Q: A phenylalanine sits in a loop of bacterial guanine deaminase, between a glycine and an aspartate. How does an 87-residue minibinder meet this site?

The target sequence is: MCKNHAIIDQRMSEVVEFSKEHVNAGGIPFTAFVVNDKGEILGRGVNRVLENNDPTAHAEVEAIRDACKNTNKPHLRGMTLIASGEPCAMCYLNALYSGIGKVLFAADANEAAVHGFDYRSTYSMLADFPTRWPILINKHETKGALEPFKILLEKRTLG

The starting binder is: SSKLIEKFKKMSNDELIKLAEKIIKRLERGEYNSKKQLLDNVFMLSIINSIFEERAAGEGDPEERKRLKKRMKKIRKEIRRYSYLMG

Co-folded model of the target and the binder:
Amino acid sequence: MCKNHAIIDQRMSEVVEFSKEHVNAGGIPFTAFVVNDKGEILGRGVNRVLENNDPTAHAEVEAIRDACKNTNKPHLRGMTLIASGEPCAMCYLNALYSGIGKVLFAADANEAAVHGFDYRSTYSMLADFPTRWPILINKHETKGALEPFKILLEKRTLG
Amino acid sequence: SSKLIEKFKKMSNDELIKLAEKIIKRLERGEYNSKKQLLDNVFMLSIINSIFEERAAGEGDPEERKRLKKRMKKIRKEIRRYSYLMG
């Protein structure tokens, strides 16, 4: 995690400026960086949900994907996520899964809501187990369901 | 200056309720011609809800407070459908 206060202040200012640039180009005010412990930017993202027809293409998700691509690793252990707006619950989970150790944001979810971007409902919704979400979830008994797992084990054993 | 927010803050509760109803119907019926227009409608609902949050917190008349909270519930239900846009 980056501990240099002056570099972090600079990165926070830069992510806000990046957000302004994105808005001027027709986007919404959500941008993010992933930085290492030296404060170097390893990944960048902007919200592209509408552009890509991808409901997961939030700024944080895009920055994490970009950082993993640029470092050639499927994790970001100990890195810092810097966001122009507070991550929604999905993006907080993505940061946790990737091993990010610190999350910083310029505008919190309440400030975003009063300025037209209210995603505060995501936090309580994802606090429950998936079986309590408004999604019908079932195991469907399927012949051969374990075969792909067994095939993989055989490949690892044979070498 | 945040001109749209200040415009909405000057509107009465009745004016904002009427506007929110129009926006909700527009969203429910798919009556928008672009992704930008969709986003603008959701943006306006979020602002209206935030204004009602503030007004309900300061409202001394229990019937008006109840009326605002009932409207916020409907607005939040519609906003929730578009949470995927934000972040």
């Amino acid at each position: 995690m980056c501990k240099n206060h002056a570099i972090i202040d600079q990165r926070m200012s830069e992510v806000v400026e990046f957000s302004k640039e994105h808005v001027n180009a027709g986007g919404i005010p959500f941008t993010a960086f992933v930085v290492n412990d030296k404060g170097e930017i390893l990944g960048r993202g902007v919200n592209r949900v509408l552009e890509n027809n991808d409901p997961t293409a939030h700024a944080e998700v895009e920055a994490i994907r970009d950082a993993c691509k640029n470092t050639n690793k499927p994790h970001l252990r100990g890195m810092t996520l810097i966001a122009s707006g507070e991550p929604c619950a999905m993006c907080y989970l993505n940061a946790l899964y990737s091993g990010i150790g610190k999350v910083l944001f310029a505008a919190d979810a309440n400030e975003a809501a009063v300025h037209g971007f209210d995603y505060r409902s995501t936090y309580s919704m994802l606090a429950d187990f998936p079986t309590r979400w408004p999604i019908l979830i079932n195991k469907h008994e399927t012949k051969g369901a374990l075969e792909p797992f067994k095939i993989l084990l055989e490949k690892r054993t044979l070498g | 200056s945040s001109k749209l927010i200040e415009k909405f803050k000057k509107m009465s509760n009745d004016e904002l309720i009427k506007l929110a109803e129009k926006i909700i119907k527009r969203l429910e019926r798919g009556e928008y011609n672009s992704k930008k227009q969709l986003l603008d409608n959701v943006f306006m609902l979020s602002i209206i809800n935030s204004i009602f949050e503030e007004r309900a917190a300061g409202e001394g008349d229990p019937e008006e407070r109840k009326r605002l909270k009932k409207r916020m519930k409907k607005i939040r239900k519609e906003i929730r459908r578009y949470s995927y846009l934000m972040g």

A: The structures and binding effects here are computed, not measured, and may be mistaken. That phenylalanine is the target's Phe117. The binder's third helix lies along its loop, while the fourth helix and tail reach toward the target's Asn47 and His58.

Q: What does Ser83Ile + Gly87Asn do to the binder in the first round?

A: The pair is predicted to strengthen binding and becomes the running best. In the fourth helix, Ser83 only grazes the target, whereas Ile83 rests against target Tyr119 and Thr122. At the tail, Asn87 fits among target Phe30, His58, Cys88 and Tyr119, adding hydrogen bonds, though some backbone bonds disappear. This round cannot divide the credit.

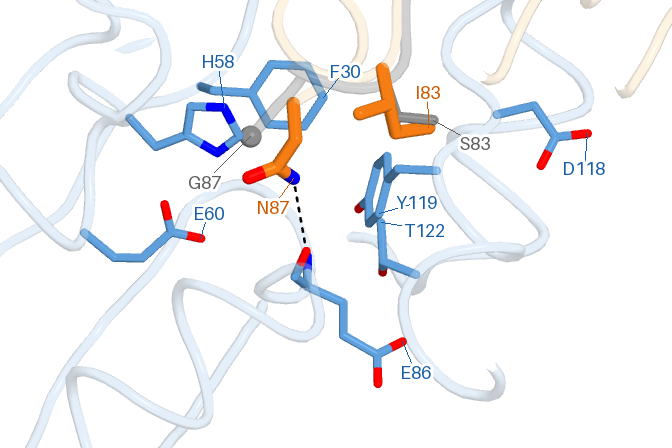
Gly87Asn and Ser83Ile near target Phe30, His58, Tyr119 and Thr122, with old side chains gray, new ones orange and target residues blue. Throughout, dashed lines are the polar contacts of just the one model drawn; some don't hold up in repeat predictions, and the text doesn't count them.

Q: Building on that, what about Asn49Arg + Tyr84Val?

A: Binding is predicted to weaken sharply. In the running best, binder Asn49 hydrogen-bonds to target Asp118, and binder Tyr84 leans on target Pro55. The variant cannot be placed reliably, so its contacts offer no explanation.

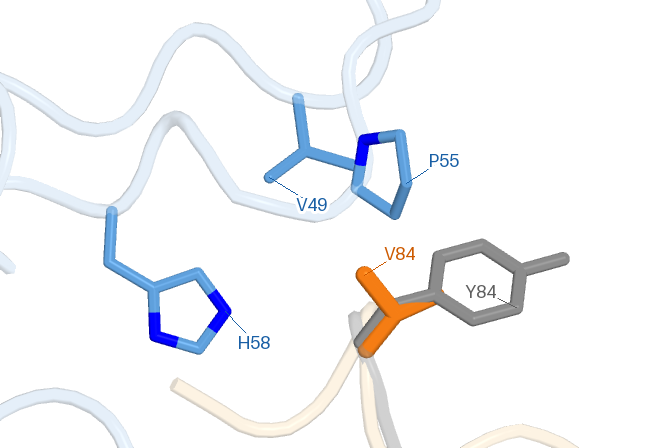
Tyr84Val beside target Val49, Pro55 and His58.

Q: How does Ser46Asn fare, in the third helix?

A: It is predicted to weaken binding. The serine hydrogen-bonds to the target backbone at Ala113, Phe117 and Asp118, and asparagine keeps only the last of these. Binder Asn49 and Ser50 lose hydrogen bonds too. A small hydroxyl probably fits this close approach better than a longer amide.

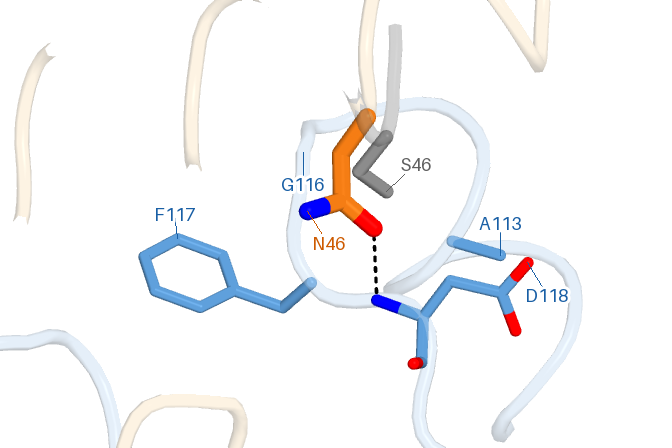
Ser46Asn with target Ala113, Gly116, Phe117 and Asp118.

Q: And Arg80Tyr + Tyr84Ile, in the fourth helix?

A: Together they are predicted to weaken binding. Tyr80 settles against target Met125, which the arginine only brushes. Ile84 keeps the contact with target Pro55 and adds a backbone hydrogen bond to target His58. These contacts do not account for the decline.

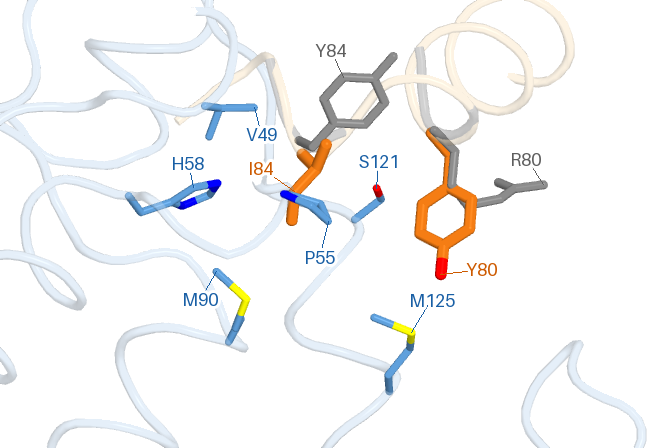
Tyr84Ile and Arg80Tyr near target Pro55, His58, Ser121 and Met125.

Q: What happens with Phe43Tyr + Ser50Asp?

A: This round is predicted to weaken binding greatly. Beforehand, binder Phe43 covers target His115, Gly116 and Phe117, while binder Ser50 hydrogen-bonds to the backbone of target Ala113. No trustworthy arrangement emerges afterward. Aspartate would be a poor partner for a backbone carbonyl, but either change could be responsible.

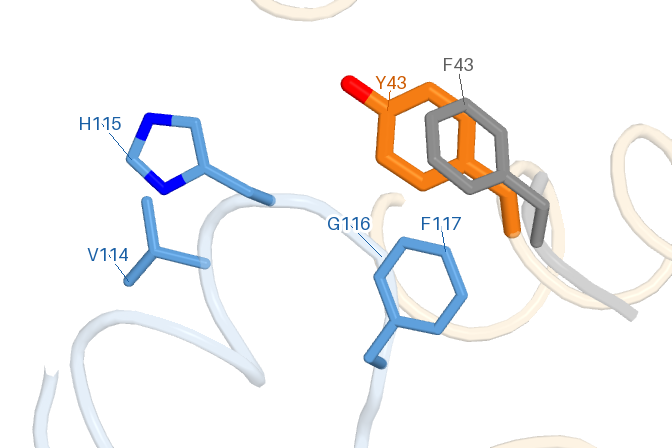
Phe43Tyr beside target Val114, His115, Gly116 and Phe117.

Q: What comes of Ile5Leu + Lys35Met?

A: The changes are predicted to weaken binding. Binder Lys35 hydrogen-bonds to target Asn53 and the backbone of target Leu50. Methionine still touches that leucine but has no amine to donate those bonds. In the first helix, position 5 also trades packing against target His115 for a glancing contact with Val114, so both losses may matter.

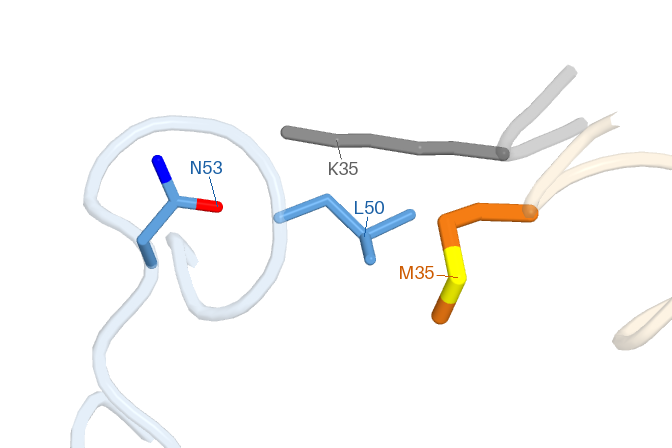
Lys35Met with target Leu50 and Asn53.

Q: How about Phe43Ser + Met86Leu?

A: Binding is predicted to strengthen, and both changes enter the running best. Ser43 gives up the ring's broad contact but hydrogen-bonds to the backbone of target Gly116. Glycine leaves its backbone accessible, which may suit a small polar partner. Leu86 keeps target Phe117 while losing methionine's reach to Asp118 and Tyr119.

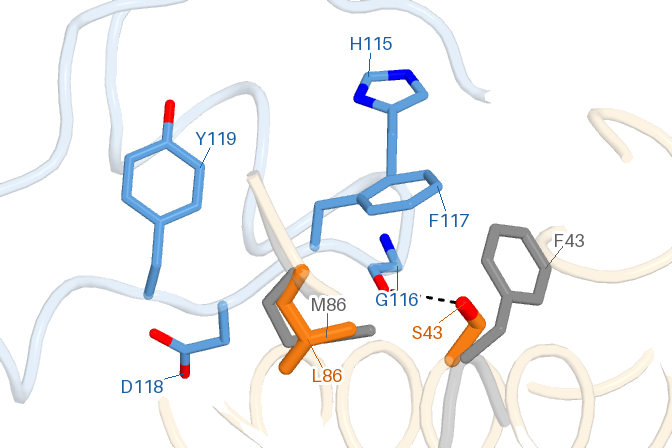
Met86Leu and Phe43Ser along the target stretch from His115 to Tyr119.

Q: What does Ser50Leu do from there?

A: It is predicted to weaken binding severely. Leucine touches more of the target, adding Asp118 and Arg120, but forfeits serine's hydrogen bond to the Ala113 backbone. Losing that bond while pressing a greasy group against charged residues plausibly outweighs the extra contact.

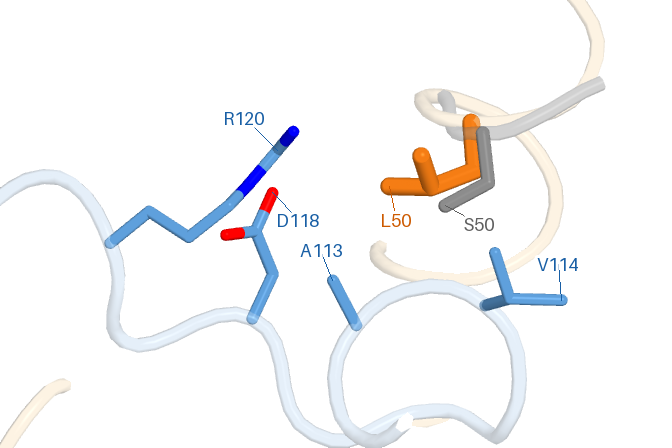
Ser50Leu among target Ala113, Val114, Asp118 and Arg120.

Q: And Ile83Leu + Leu86His?

A: This combination is predicted to weaken binding. Leu83 meets the same target residues as isoleucine, and His86 adds target Tyr119 to Phe117. Binder Asn87 leaves target Phe30 but gains a hydrogen bond to target Glu60. Such mixed shifts point to no clear cause.

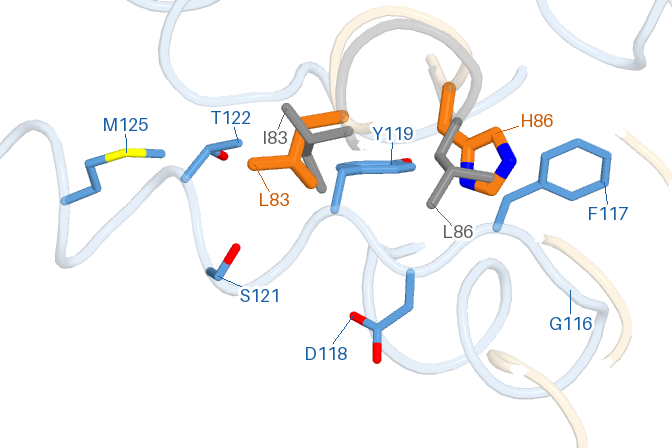
Ile83Leu and Leu86His near target Phe117, Tyr119 and Thr122.

Q: What if the tail reverts, with Asn87Gly?

A: Predicted binding stays about the same, and the running best keeps Asn87. Glycine loses all the side-chain contacts but retains the backbone hydrogen bond to target Asn47, while binder Leu86 picks up target Tyr119. The asparagine seems to add little, hinting that Ile83 matters more in the first round's gain.

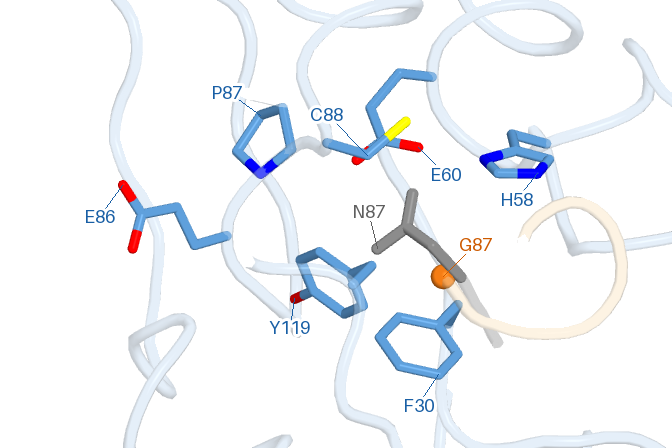
Asn87Gly with target Phe30, His58, Glu86, Cys88 and Tyr119.

Q: Where does Lys35Glu + Leu86Ile lead?

A: It is predicted to weaken binding. Glu35 stays against target Leu50 but loses both of lysine's hydrogen bonds, as methionine does. Ile86 touches target Asp118 as well as Phe117, and binder Asn87 slips off target Phe30. The missing amine is a reasonable suspect, though it is not isolated.

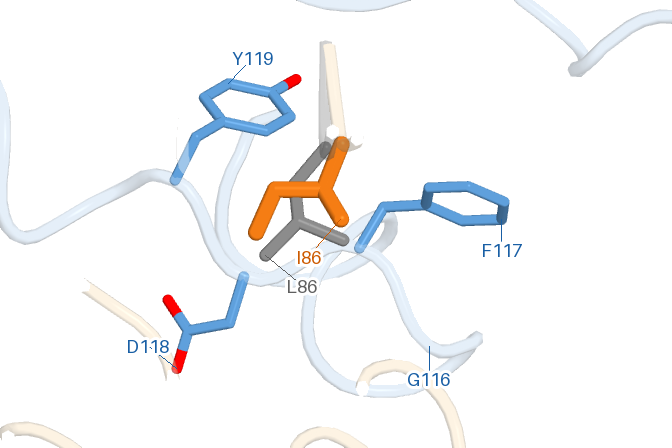
Leu86Ile beside target Gly116, Phe117, Asp118 and Tyr119.

Q: What about aromatic rings at those positions, Lys35Phe + Leu86Trp?

A: These too are predicted to weaken binding. Phe35 lacks the same two hydrogen bonds. Trp86 gains bonds to target His58 and the Asp118 backbone, but binder residues 83, 84 and 85 lose their packing with target Tyr119, Pro55 and Leu50, respectively. The bulky indole may displace its neighbors.

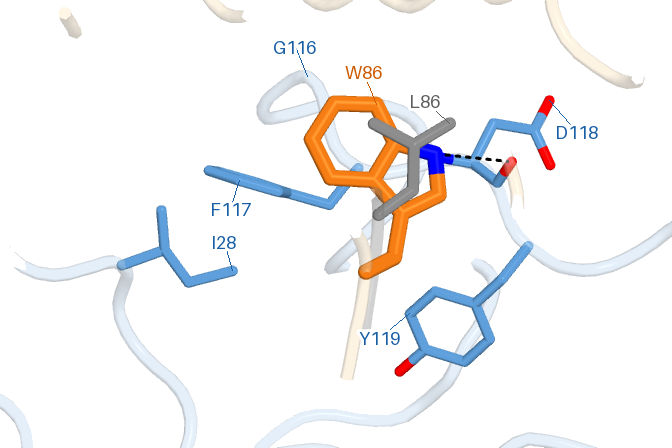
Leu86Trp near target Ile28, Phe117, Asp118 and Tyr119.

Q: How does Leu86Met do alone?

A: Restoring methionine is predicted to strengthen binding, giving a new running best. Its flexible, unbranched chain spans target Phe117, Asp118 and Tyr119, where leucine meets only Phe117, and probably follows the loop more closely. This also points to Phe43Ser as the source of the earlier paired gain.

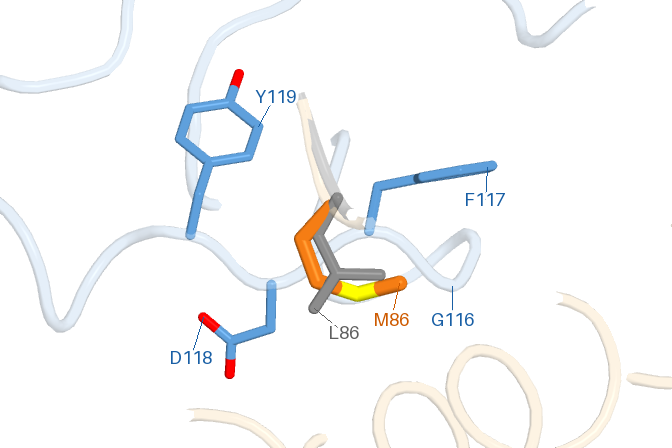
Leu86Met with target Gly116, Phe117, Asp118 and Tyr119.

Q: What is the effect of Ile5Phe + Leu39Ile?

A: Binding is predicted to weaken. Binder position 5 shifts from target His115 to Val114. In the third helix, Ile39 keeps target Phe117 and adds Ile28, while binder Met86 loses target Asp118. Neither change can be singled out.

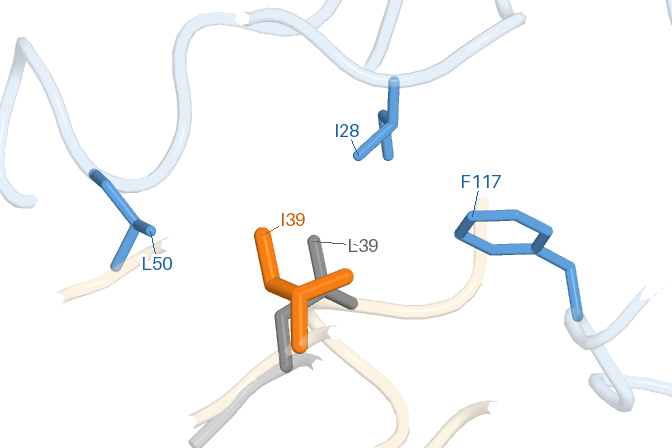
Leu39Ile among target Ile28, Leu50 and Phe117.

Q: And Leu39Tyr by itself?

A: That change is predicted to weaken binding. Leucine lies against target Phe117, whereas tyrosine contacts target Ile28 and Leu50 instead. Those partners apparently do not make up for leucine's nonpolar fit against the ring.

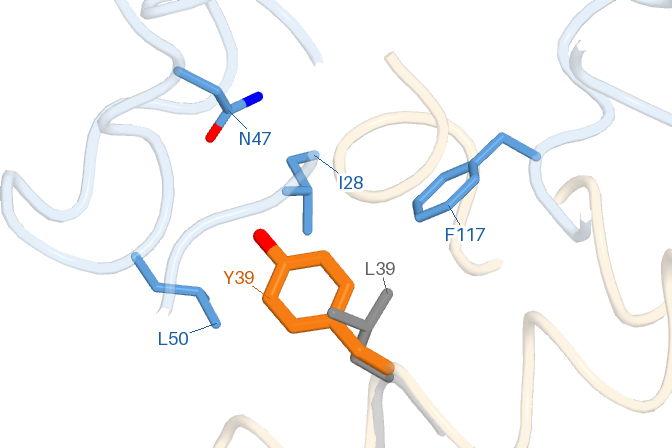
Leu39Tyr near target Ile28, Asn47, Leu50 and Phe117.

Q: What does the charge reversal Glu53Lys do?

A: The reversal is predicted to weaken binding. Binder Glu53, in the third helix, forms a salt bridge with target Arg120 despite sitting near target Asp118. Lysine removes the bridge and puts a positive charge beside the arginine, probably the costlier arrangement.

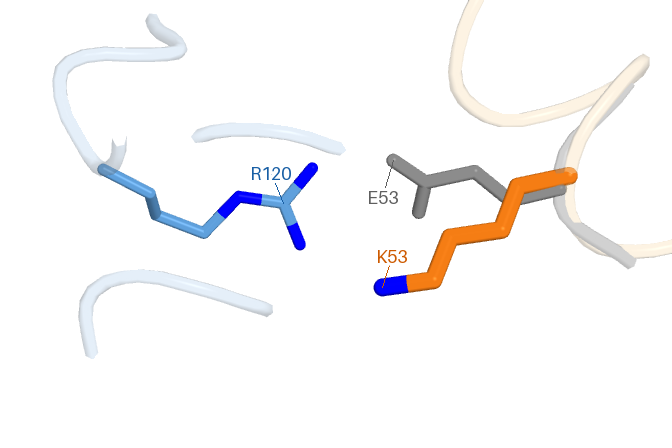
Glu53Lys beside target Arg120.

Q: How does Ser46Tyr turn out?

A: It is predicted to weaken binding drastically. No dependable complex is modelled, so the new contacts are unknown. The ring probably cannot fit where serine makes three hydrogen bonds to the target backbone, consistent with the milder setback from asparagine.

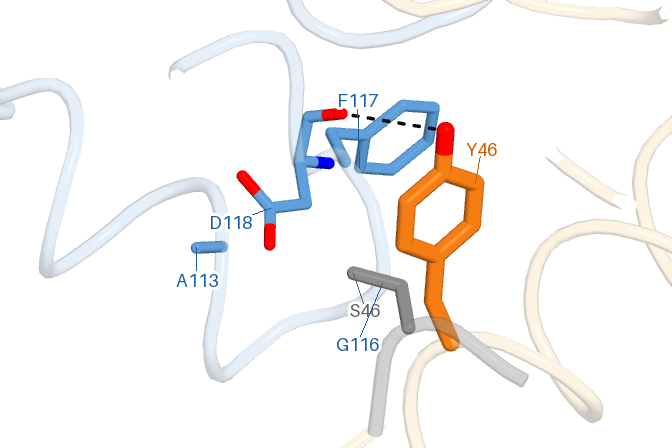
Ser46Tyr with target Ala113, Gly116, Phe117 and Asp118.

Q: What about Ser43Thr + Leu85Tyr?

A: The pair is predicted to weaken binding by a wide margin. Thr43 still touches target Gly116 but loses the hydrogen bond, and binder Ile47 loses contact with that glycine. Tyr85 rests on target Leu50, as leucine does. Threonine's extra methyl may disturb a tight fit, though the tyrosine could contribute.

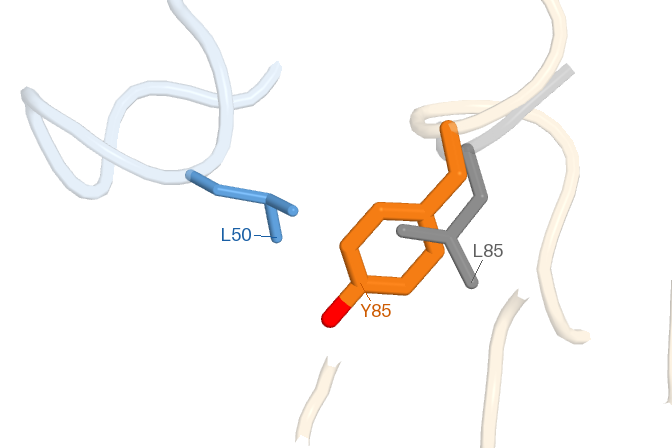
Leu85Tyr beside target Leu50.

Q: Which design is best overall?

A: It is the running best after Leu86Met, which differs from the start by Phe43Ser + Ser83Ile + Gly87Asn. It is predicted to bind far more strongly than the starting binder, with a confidently modelled interface.

Its sequence is: SSKLIEKFKKMSNDELIKLAEKIIKRLERGEYNSKKQLLDNVSMLSIINSIFEERAAGEGDPEERKRLKKRMKKIRKEIRRYIYLMN

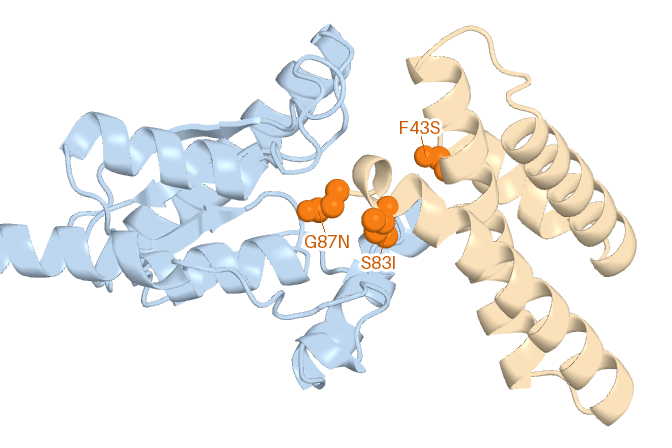
The whole final complex, with the target pale blue, the binder pale orange and side chains that differ from the start as orange spheres.

Q: What does this target want from a binder?

A: The predictions favor serines at binder positions 43, 46 and 50, where small hydroxyls hydrogen-bond to the target backbone from Ala113 to Asp118. Around them they favor nonpolar packing: binder Leu39 and a flexible Met86 against target Phe117, and binder Ile83 against target Tyr119 and Thr122. Binder Glu53 supplies a negative partner for target Arg120.

On the less certain evidence of paired changes, they also favor keeping binder Lys35 as a hydrogen-bond donor, along with binder Ile5, Tyr84 and Leu85. The binder's tail accepts either asparagine or glycine at position 87.

They disfavor larger side chains at the three serines, a positive charge at binder position 53 and tyrosine at 39. Touching more of the target is no guarantee of stronger predicted binding, especially when it costs a hydrogen bond to the backbone around the target's Phe117.